The binder covers a patch of strands and neighbouring loops on a cyclophilin-like domain-containing protein from Emticicia. The surface is rich in aromatic side chains, with polar groups among them, and the binder is a nanobody. All structures and outcomes here are computational predictions, plausible but not measured or verified by experiment.

Target sequence: MNHHTQQVKVKSGEQIWVLNLNDCPASRGLMAFLPLSLRLTDLFGVQKYARLPEALTESGICMQKAEIGQVAYWAPGPGIVIFYRQYQLMPDSGFYLLGKIDSGANMLNIGQHNELRMEIS

Starting nanobody: QVQLQESGGGLVQPGGSLRLSCAASGSISSLNALGWYRQAPGKQREPVAISAFFLGALYAEPVKGRFTISRDNAQNKVYLQMNSLKPEDTAVYYCWLFDVRTGTESWGQGTQVTVSS

Backbone model:
């Protein structure tokens, strides 16, 4: 059985990153939407945000701190967030860790692109 | 789309204080991000302070410890208290709102702050 079904290709123009998803109900819910195109908005130079079409199951690690390259489900949106700075999150802010972009993630390239496509690798 | 109106700018000497106010034309959800950006002559608009449910308050490095953002959701207002003002704080200050549920942003018209020695 071929078990990197938890890897998601993230594309912007010619650039490709790999998102490694945690194995949790929220991440499985995200995979059910794939392929998915997202329009990202930069928030204060610290994160990229896009609405999701539907809510995911709130599951997995409820985040207290953002780390560079982490991808999270934000339940109140509902939304998906890509962090490109490290900072503390407010308690009970509704961020659930989905996974992390591989060490090849280029945060400057993500910041230059407003459109991302996510698809199963 | 929410309309935003800034007030409270003016001329102040170094070391002085100003309080900027921003009134929104509609209800401000606690989920919306609210903030202040500024633009000095010949420079790009830059973030100054943000208040967001998930961040609390976040400040640009040059203003940490001197500026304080606050919000009054009941009156649909956001404030920027600016203390210990310096000439480099001279800029047009813009109120900014981002509605996370619609993915839309709104900008005020700007208010001039001038800090002259």
């Amino acid at each position: 059985m071929n078990h990197h079904t938890q890897q998601v290709k993230v594309k912007s123009g010619e650039q490709i990153w790999v998102l490694n998803l945690n194995d949790c109900p929220a991440s499985r819910g995200l995979m059910a939407f794939l392929p998915l195109s997202l329009r990202l908005t930069d928030l204060f130079g610290v994160q990229k945000y896009a609405r999701l079409p539907e809510a995911l199951t709130e599951s997995g690690i409820c985040m207290q701190k953002a780390e560079i390259g982490q991808v999270a489900y934000w339940a109140p949106g509902p939304g998906i967030v890509i962090f490109y700075r490290q900072y503390q999150l407010m308690p009970d802010s509704g961020f659930y860790l989905l996974g992390k972009i591989d060490s090849g993630a280029n945060m400057l390239n993500i910041g230059q692109h407003n459109e991302l496509r996510m698809e199963i690798s | 789309q929410v309309q935003l109106q800034e007030s409270g700018g003016g001329l102040v000497q170094p070391g002085g204080s100003l309080r900027l106010s921003c009134a929104a034309s509609g209800s401000i959800s606690s989920l919306n991000a609210l903030g202040w950006y500024r633009q000095a002559p010949g420079k790009q608009r830059e973030p100054v302070a943000i208040s967001a449910f998930f961040l609390g308050a976040l400040y640009a490095e040059p203003v940490k410890g001197r500026f304080t953002i606050s919000r009054d959701n009941a009156q649909n207002k956001v404030y920027l208290q600016m203390n210990s003002l310096k000439p480099e704080d001279t800029a047009v200050y813009y109120c900014w709102l981002f509605d996370v549920r619609t993915g839309t942003e709104s900008w005020g018209q700007g208010t001039q702050v001038t800090v002259s020695s």

Numbering runs sequentially along each chain and follows no antibody scheme. At the start, the binder's framework Pro47 and CDR2 residues Ile50 and Leu58 gather around target Phe44. The rest of the CDR2 contact falls on target Trp74, Phe95 and nearby loops, while CDR3 lies along target Thr41, Leu43, Tyr49 and Arg51. Each design is compared with the parent, meaning the best design so far, and substitutions are always in the binder.

## Design 1: position 54

Q: Does changing Phe54 to Val leave the target bound more firmly in the model?

A: No, far less firmly. In the parent, this CDR2 ring rests against target Trp74 and Phe95, and its backbone hydrogen-bonds to the backbone of target Met90. With valine, the model finds no reliable pose. A short, branched side chain probably cannot fill the space between those aromatics. The starting design remains the parent.

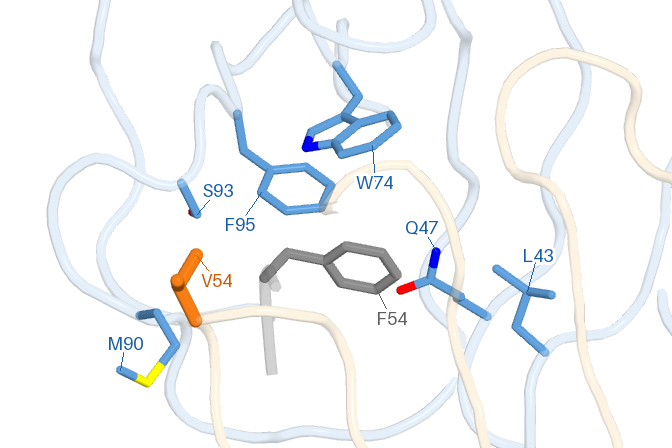
Phe54 to Val, laid onto the parent's pose near target Trp74, Met90 and Phe95, with the old side chain gray, the new one orange and target residues blue. These views use one predicted model apiece and draw its polar contacts as dashes; some don't hold up in repeat predictions, and the text doesn't count them.

## Design 2: position 101

Q: Relative to the parent, is the Arg101 to Gln variant predicted to bind more tightly or more loosely?

A: Neither; it is about the same. This CDR3 residue hydrogen-bonds to target Arg51 through its backbone, which glutamine does equally well, so the charge seems dispensable. The neighbouring binder Val100 loses its packing on target Tyr49 at no evident cost. Arginine stays.

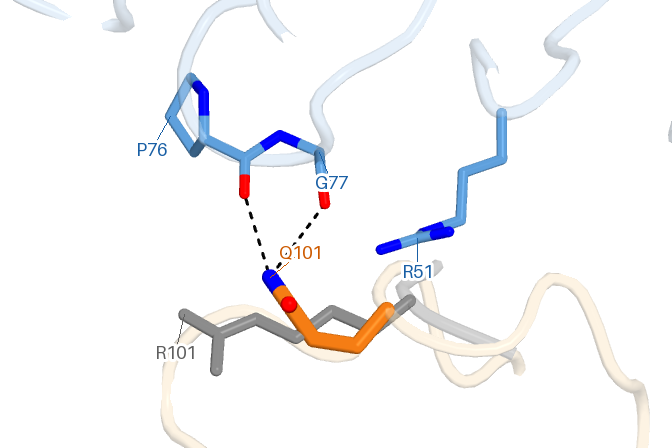
Arg101 to Gln, beside target Arg51, Pro76 and Gly77.

## Design 3: positions 31, 50 and 56

Q: Would Leu31 to Val, Ile50 to Leu and Gly56 to Asp together make a stronger or a weaker candidate?

A: A far weaker one, the model suggests. In the parent, Ile50 sits against target Phe44, CDR1 Leu31 grazes target Trp74 and Pro76, and CDR2 Gly56 grazes target Met90. The variant has no dependable pose, so we cannot tell which substitution does the harm. None is kept.

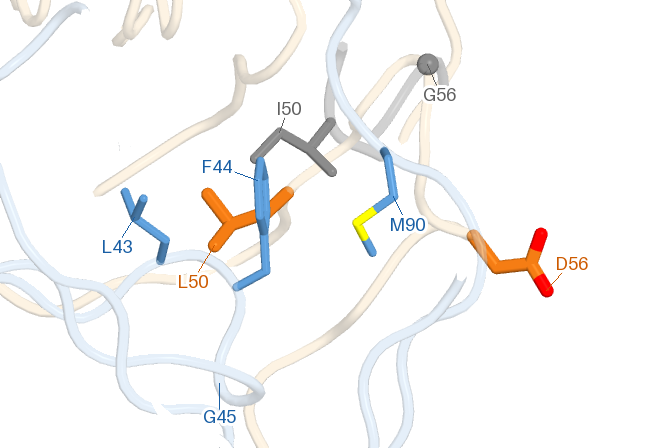
Ile50 to Leu and Gly56 to Asp, with target Leu43, Phe44, Gly45 and Met90.

## Design 4: position 53

Q: Is complex formation predicted to be favoured or disfavoured by Phe53 to Tyr?

A: Neither; it is essentially unaffected. In CDR2, phenylalanine lies against target Trp74, Pro76 and Ser93. Tyrosine retains only the Trp74 contact, while binder Phe54 picks up target Leu43. The changes may offset each other, and the parent stands.

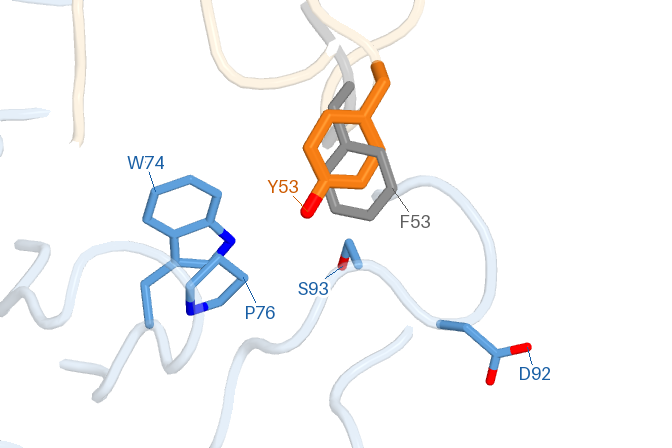
Phe53 to Tyr, among target Trp74, Pro76, Asp92 and Ser93.

## Design 5: position 100

Q: Should we expect a firmer hold on the target from Val100 to Pro?

A: Yes, a firmer one is predicted. Both residues pack against target Tyr49 and Trp74 and make a backbone hydrogen bond to Tyr49. Binder Phe54 also gains contact with target Leu43. Proline restricts the backbone, so it may hold CDR3 in a shape that already fits while offering a compact surface to the aromatic rings. This design becomes the parent.

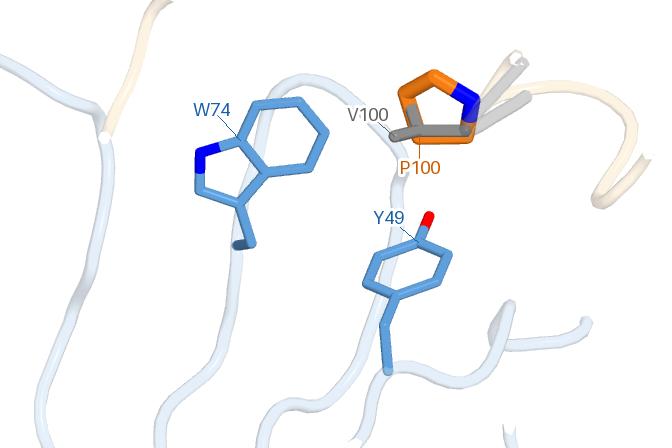
Val100 to Pro, against target Tyr49 and Trp74.

## Design 6: positions 56, 58 and 103

Q: With Gly56 to Ser, Leu58 to Phe and Gly103 to Ile, is modelled binding tighter or looser?

A: Looser. Serine, like glycine, only brushes target Met90. Phe58 gives up most of leucine's contact with target Phe44, although binder Ala33, Phe54 and Trp96 now reach that ring. In CDR3, Ile103 packs against target Tyr49 and Arg51, where glycine made little contact. Binder Phe53 loses target Ser93, and binder Glu105 loses target Thr41. The new packing does not add up to a gain, and no single substitution can be blamed. All are dropped.

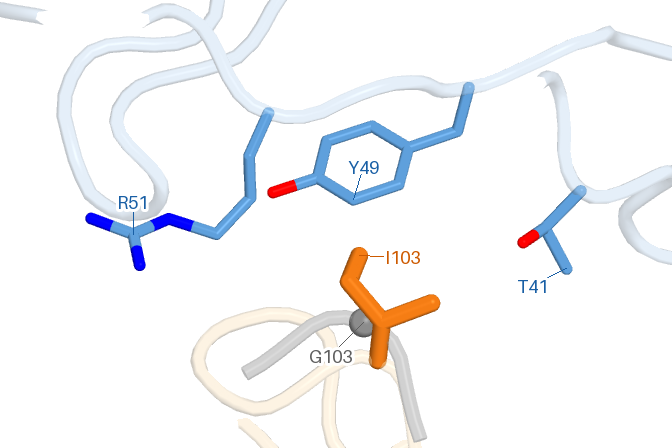
Gly103 to Ile, near target Thr41, Tyr49 and Arg51.

## Design 7: positions 31, 54 and 98

Q: Do Leu31 to Phe, Phe54 to Asp and Phe98 to Tyr give a stronger or a weaker predicted binder?

A: A far weaker one. In the parent, Leu31 contacts target Trp74 and Pro76, Phe54 contacts target Leu43, Trp74 and Phe95, and CDR3 Phe98 covers target Thr41, Leu43 and Tyr49. The variant adopts a different pose in which none of the replacements keeps a stable contact. A charged aspartate in a hydrophobic site is a natural suspect, given the result with valine, but it is not tested alone. The parent is unchanged.

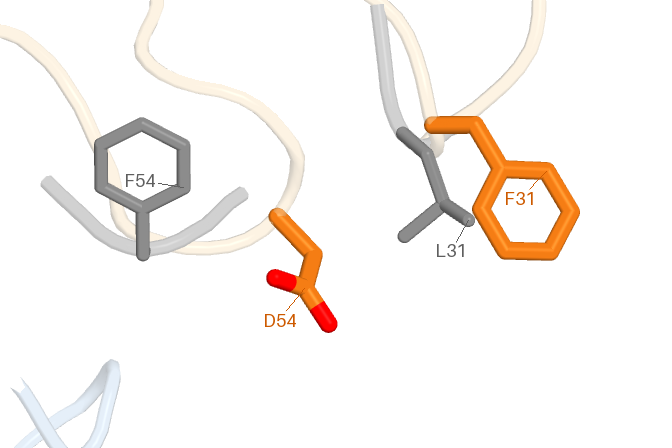
Phe54 to Asp and Leu31 to Phe, with the old binder laid onto the new pose and no target residue near enough to draw.

## Design 8: positions 53, 59 and 102

Q: Does the model favour or disfavour the complex with Phe53 to Tyr, Tyr59 to Asp and Thr102 to Leu?

A: It favours it. Tyr53 gives up target Trp74, keeps target Ser93 and hydrogen-bonds to the backbone of target Asp92. Position 59 in CDR2 only skims target Phe44 before and after, as does position 102 in CDR3 with target Arg51.

Elsewhere, framework Tyr37 gains a hydrogen bond to the backbone of target Phe44, binder Pro47 reaches target Ile110, and binder Phe54 reaches target Gln47. Tyr53 alone made no difference in an earlier parent, so the credit belongs to the set. All three substitutions enter the new parent.

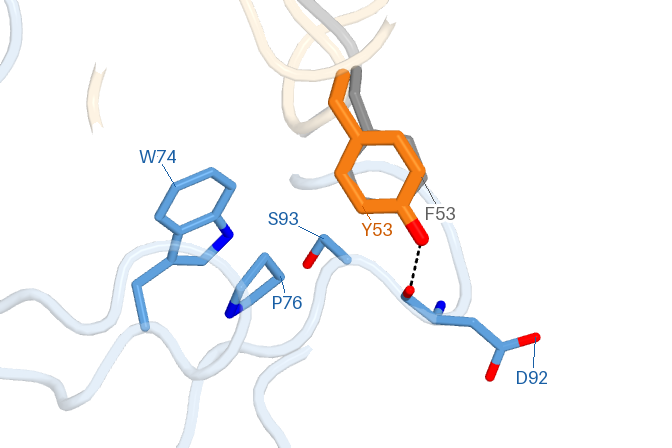
Phe53 to Tyr, shown with target Trp74, Pro76, Asp92 and Ser93.

## Design 9: positions 50, 53 and 98

Q: Is the target predicted to be held more firmly after Ile50 to Leu, Tyr53 to Phe and Phe98 to Leu?

A: No, less firmly. Leu50 still meets target Phe44. Phe53 keeps target Ser93 but, lacking a hydroxyl, loses the bond to target Asp92. Leu98 keeps target Thr41 and Leu43 but falls short of target Tyr49. Losing that aromatic contact could matter, though the effects cannot be separated. We keep the parent.

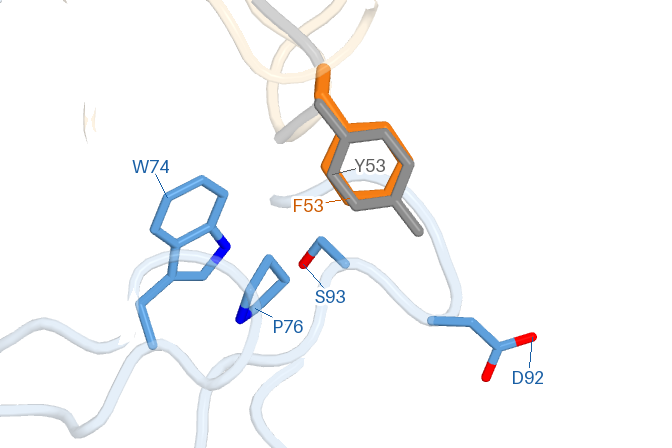
Tyr53 to Phe, near target Trp74, Pro76, Asp92 and Ser93.

## Design 10: position 50

Q: Compared with the parent, is Ile50 to Ser expected to bind more tightly or more loosely?

A: More loosely. Serine still touches target Phe44 but offers the ring much less hydrophobic surface. Binder Phe54 loses both its backbone bond to target Met90 and its contact with target Gln47, and binder Pro47 leaves target Ile110. New contacts with target Thr41, Val46 and Trp74 do not compensate. Isoleucine may help seat CDR2 as a whole, and it stays.

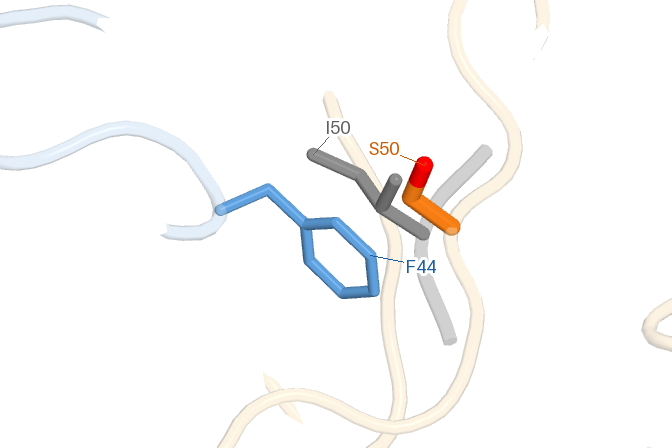
Ile50 to Ser, next to target Phe44.

## Design 11: position 55

Q: Would Leu55 to Phe make a stronger or a weaker candidate in the model?

A: Neither; it seems equivalent. Both side chains at this CDR2 position lean on target Tyr87. Either hydrophobic group appears sufficient, and leucine is retained.

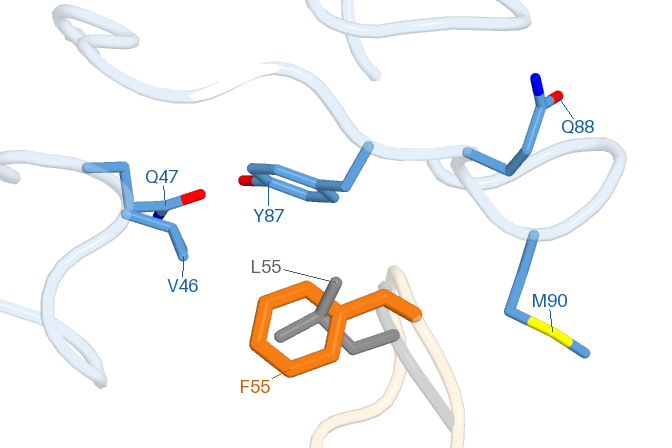
Leu55 to Phe, with target Tyr87 and nearby Val46, Gln47, Gln88 and Met90.

## Design 12: position 101

Q: In the present parent, is the computed complex favoured or disfavoured by Arg101 to Gln?

A: Neither, once again. Glutamine preserves the backbone bond to target Arg51 and the packing on target Gly77. It adds a hydrogen bond to the backbone of target Pro76, and binder Glu105 settles against target Thr41. An extra bond need not help, perhaps because it only replaces one to water. Arginine remains.

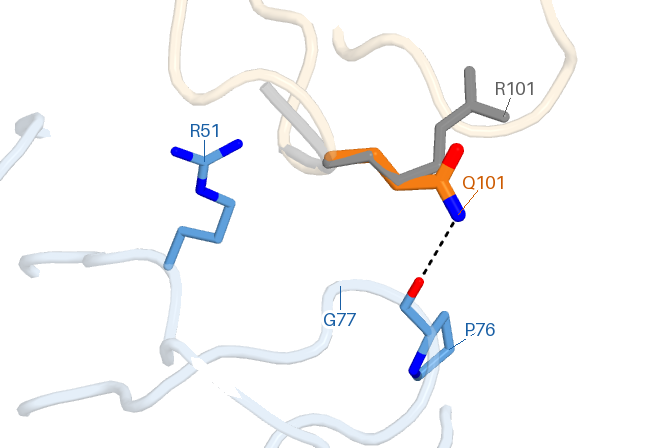
Arg101 to Gln, with target Arg51, Pro76 and Gly77.

## Design 13: position 100

Q: Does Pro100 to Tyr leave the modelled target more firmly bound?

A: No, far less firmly. Tyrosine keeps proline's contacts with target Tyr49 and Trp74, including the backbone bond, and extends to target Leu43. Meanwhile binder Phe54 loses target Leu43, and binder Pro47 loses target Ile110. The large ring may crowd Phe54 while also giving up proline's rigidity. That would fit compact valine being tolerated and proline doing better still. Proline stays.

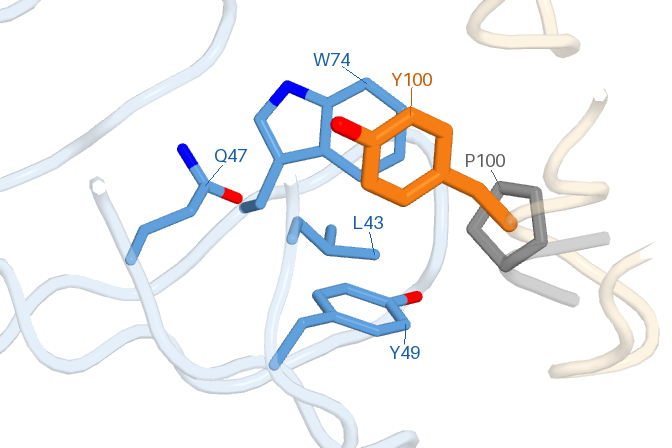
Pro100 to Tyr, among target Leu43, Gln47, Tyr49 and Trp74.

## Design 14: position 105

Q: Is the Glu105 to His variant a tighter or a looser binder, by prediction?

A: Looser. Either residue at this CDR3 position makes only glancing contact with target Thr41, and binder Pro47 loses target Ile110. These small changes do not really explain the result. Glutamate is kept.

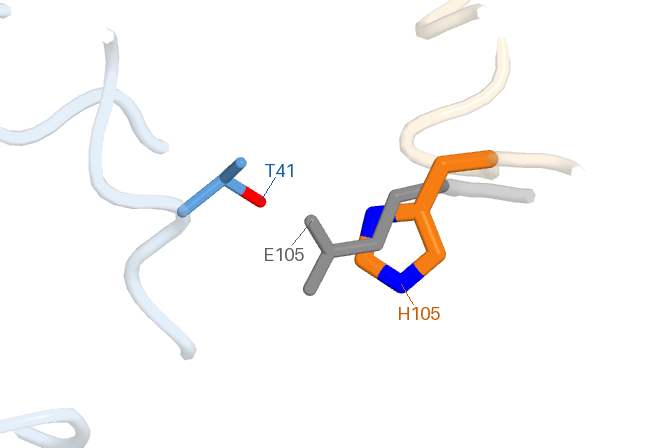
Glu105 to His, near target Thr41.

## Design 15: position 53

Q: Would Tyr53 to His be a stronger or a weaker candidate for binding?

A: Neither; the prediction is about level. Histidine loses the bond to target Asp92 and the packing on target Ser93, merely brushing these residues and target Met90. The tyrosine's hydrogen bond therefore seems to contribute little by itself. The parent keeps Tyr53.

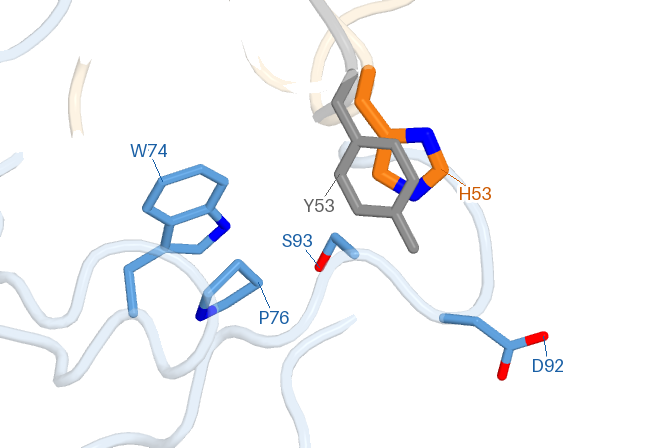
Tyr53 to His, with target Trp74, Pro76, Asp92 and Ser93.

## Design 16: position 103

Q: Is complex formation expected to be favoured or disfavoured by Gly103 to Gln?

A: Favoured. Glycine hardly reaches target Thr41 and Arg51, whereas glutamine lies against target Arg39, Tyr49, Ala50 and Arg51. Its side chain hydrogen-bonds to target Thr41 and to the backbones of Arg39, Tyr49 and Arg51, and its own backbone bonds to Arg39. Binder Glu105 gains target Thr41, while binder Pro47 loses target Ile110.

An amide can both donate and accept hydrogen bonds, which probably suits the backbone groups of these strands. Isoleucine, tried only alongside other substitutions, could offer packing but no such side-chain bonds. Gln103 is carried forward.

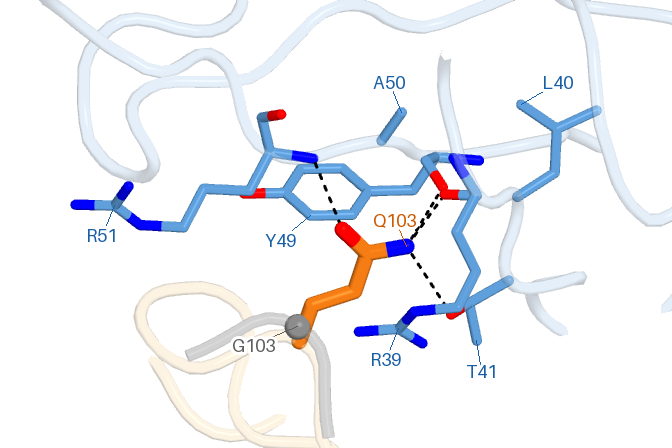
Gly103 to Gln, against target Arg39, Leu40, Thr41, Tyr49, Ala50 and Arg51.

## What the target asks of a binder

Design 16 is the best overall. It carries Phe53 to Tyr, Tyr59 to Asp, Val100 to Pro, Thr102 to Leu and Gly103 to Gln. It is predicted to bind far better than the starting nanobody, with a confidently modelled interface.

Final nanobody: QVQLQESGGGLVQPGGSLRLSCAASGSISSLNALGWYRQAPGKQREPVAISAYFLGALDAEPVKGRFTISRDNAQNKVYLQMNSLKPEDTAVYYCWLFDPRLQTESWGQGTQVTVSS

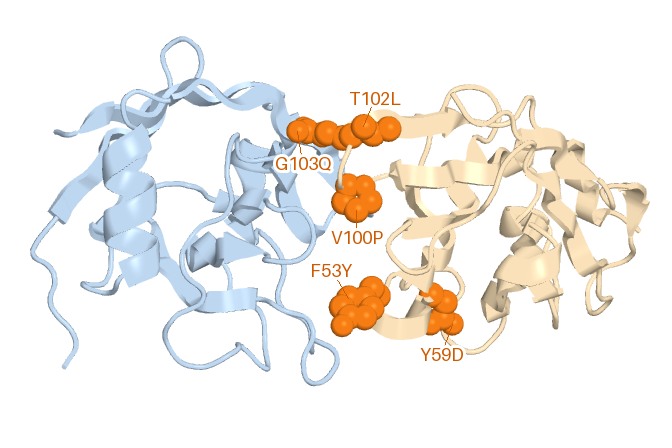
The whole final complex, with the target pale blue, the binder pale orange and side chains that differ from the start as orange spheres.

The predictions favour a hydrophobic centre with well-placed polar bonds beside it. In CDR2, they favour phenylalanine at binder position 54, against target Leu43, Gln47 and Phe95, and isoleucine at 50, against target Phe44. In CDR3, they favour compact, rigid proline at 100, against target Tyr49 and Trp74, and glutamine at 103, bonding to the strands that carry target Arg39 and Arg51. Binder Phe98 and Leu58 look worth keeping, although each is changed only in combination.

There is more freedom at binder position 53, which accepts Phe, Tyr or His, at 55, which accepts Leu or Phe, and at 101, which accepts Arg or Gln. The predictions argue against a small side chain at 54, a small polar one at 50, a bulky ring at 100 and histidine at 105. They also give no reason to add a contact for its own sake, especially where it costs a neighbouring residue its fit.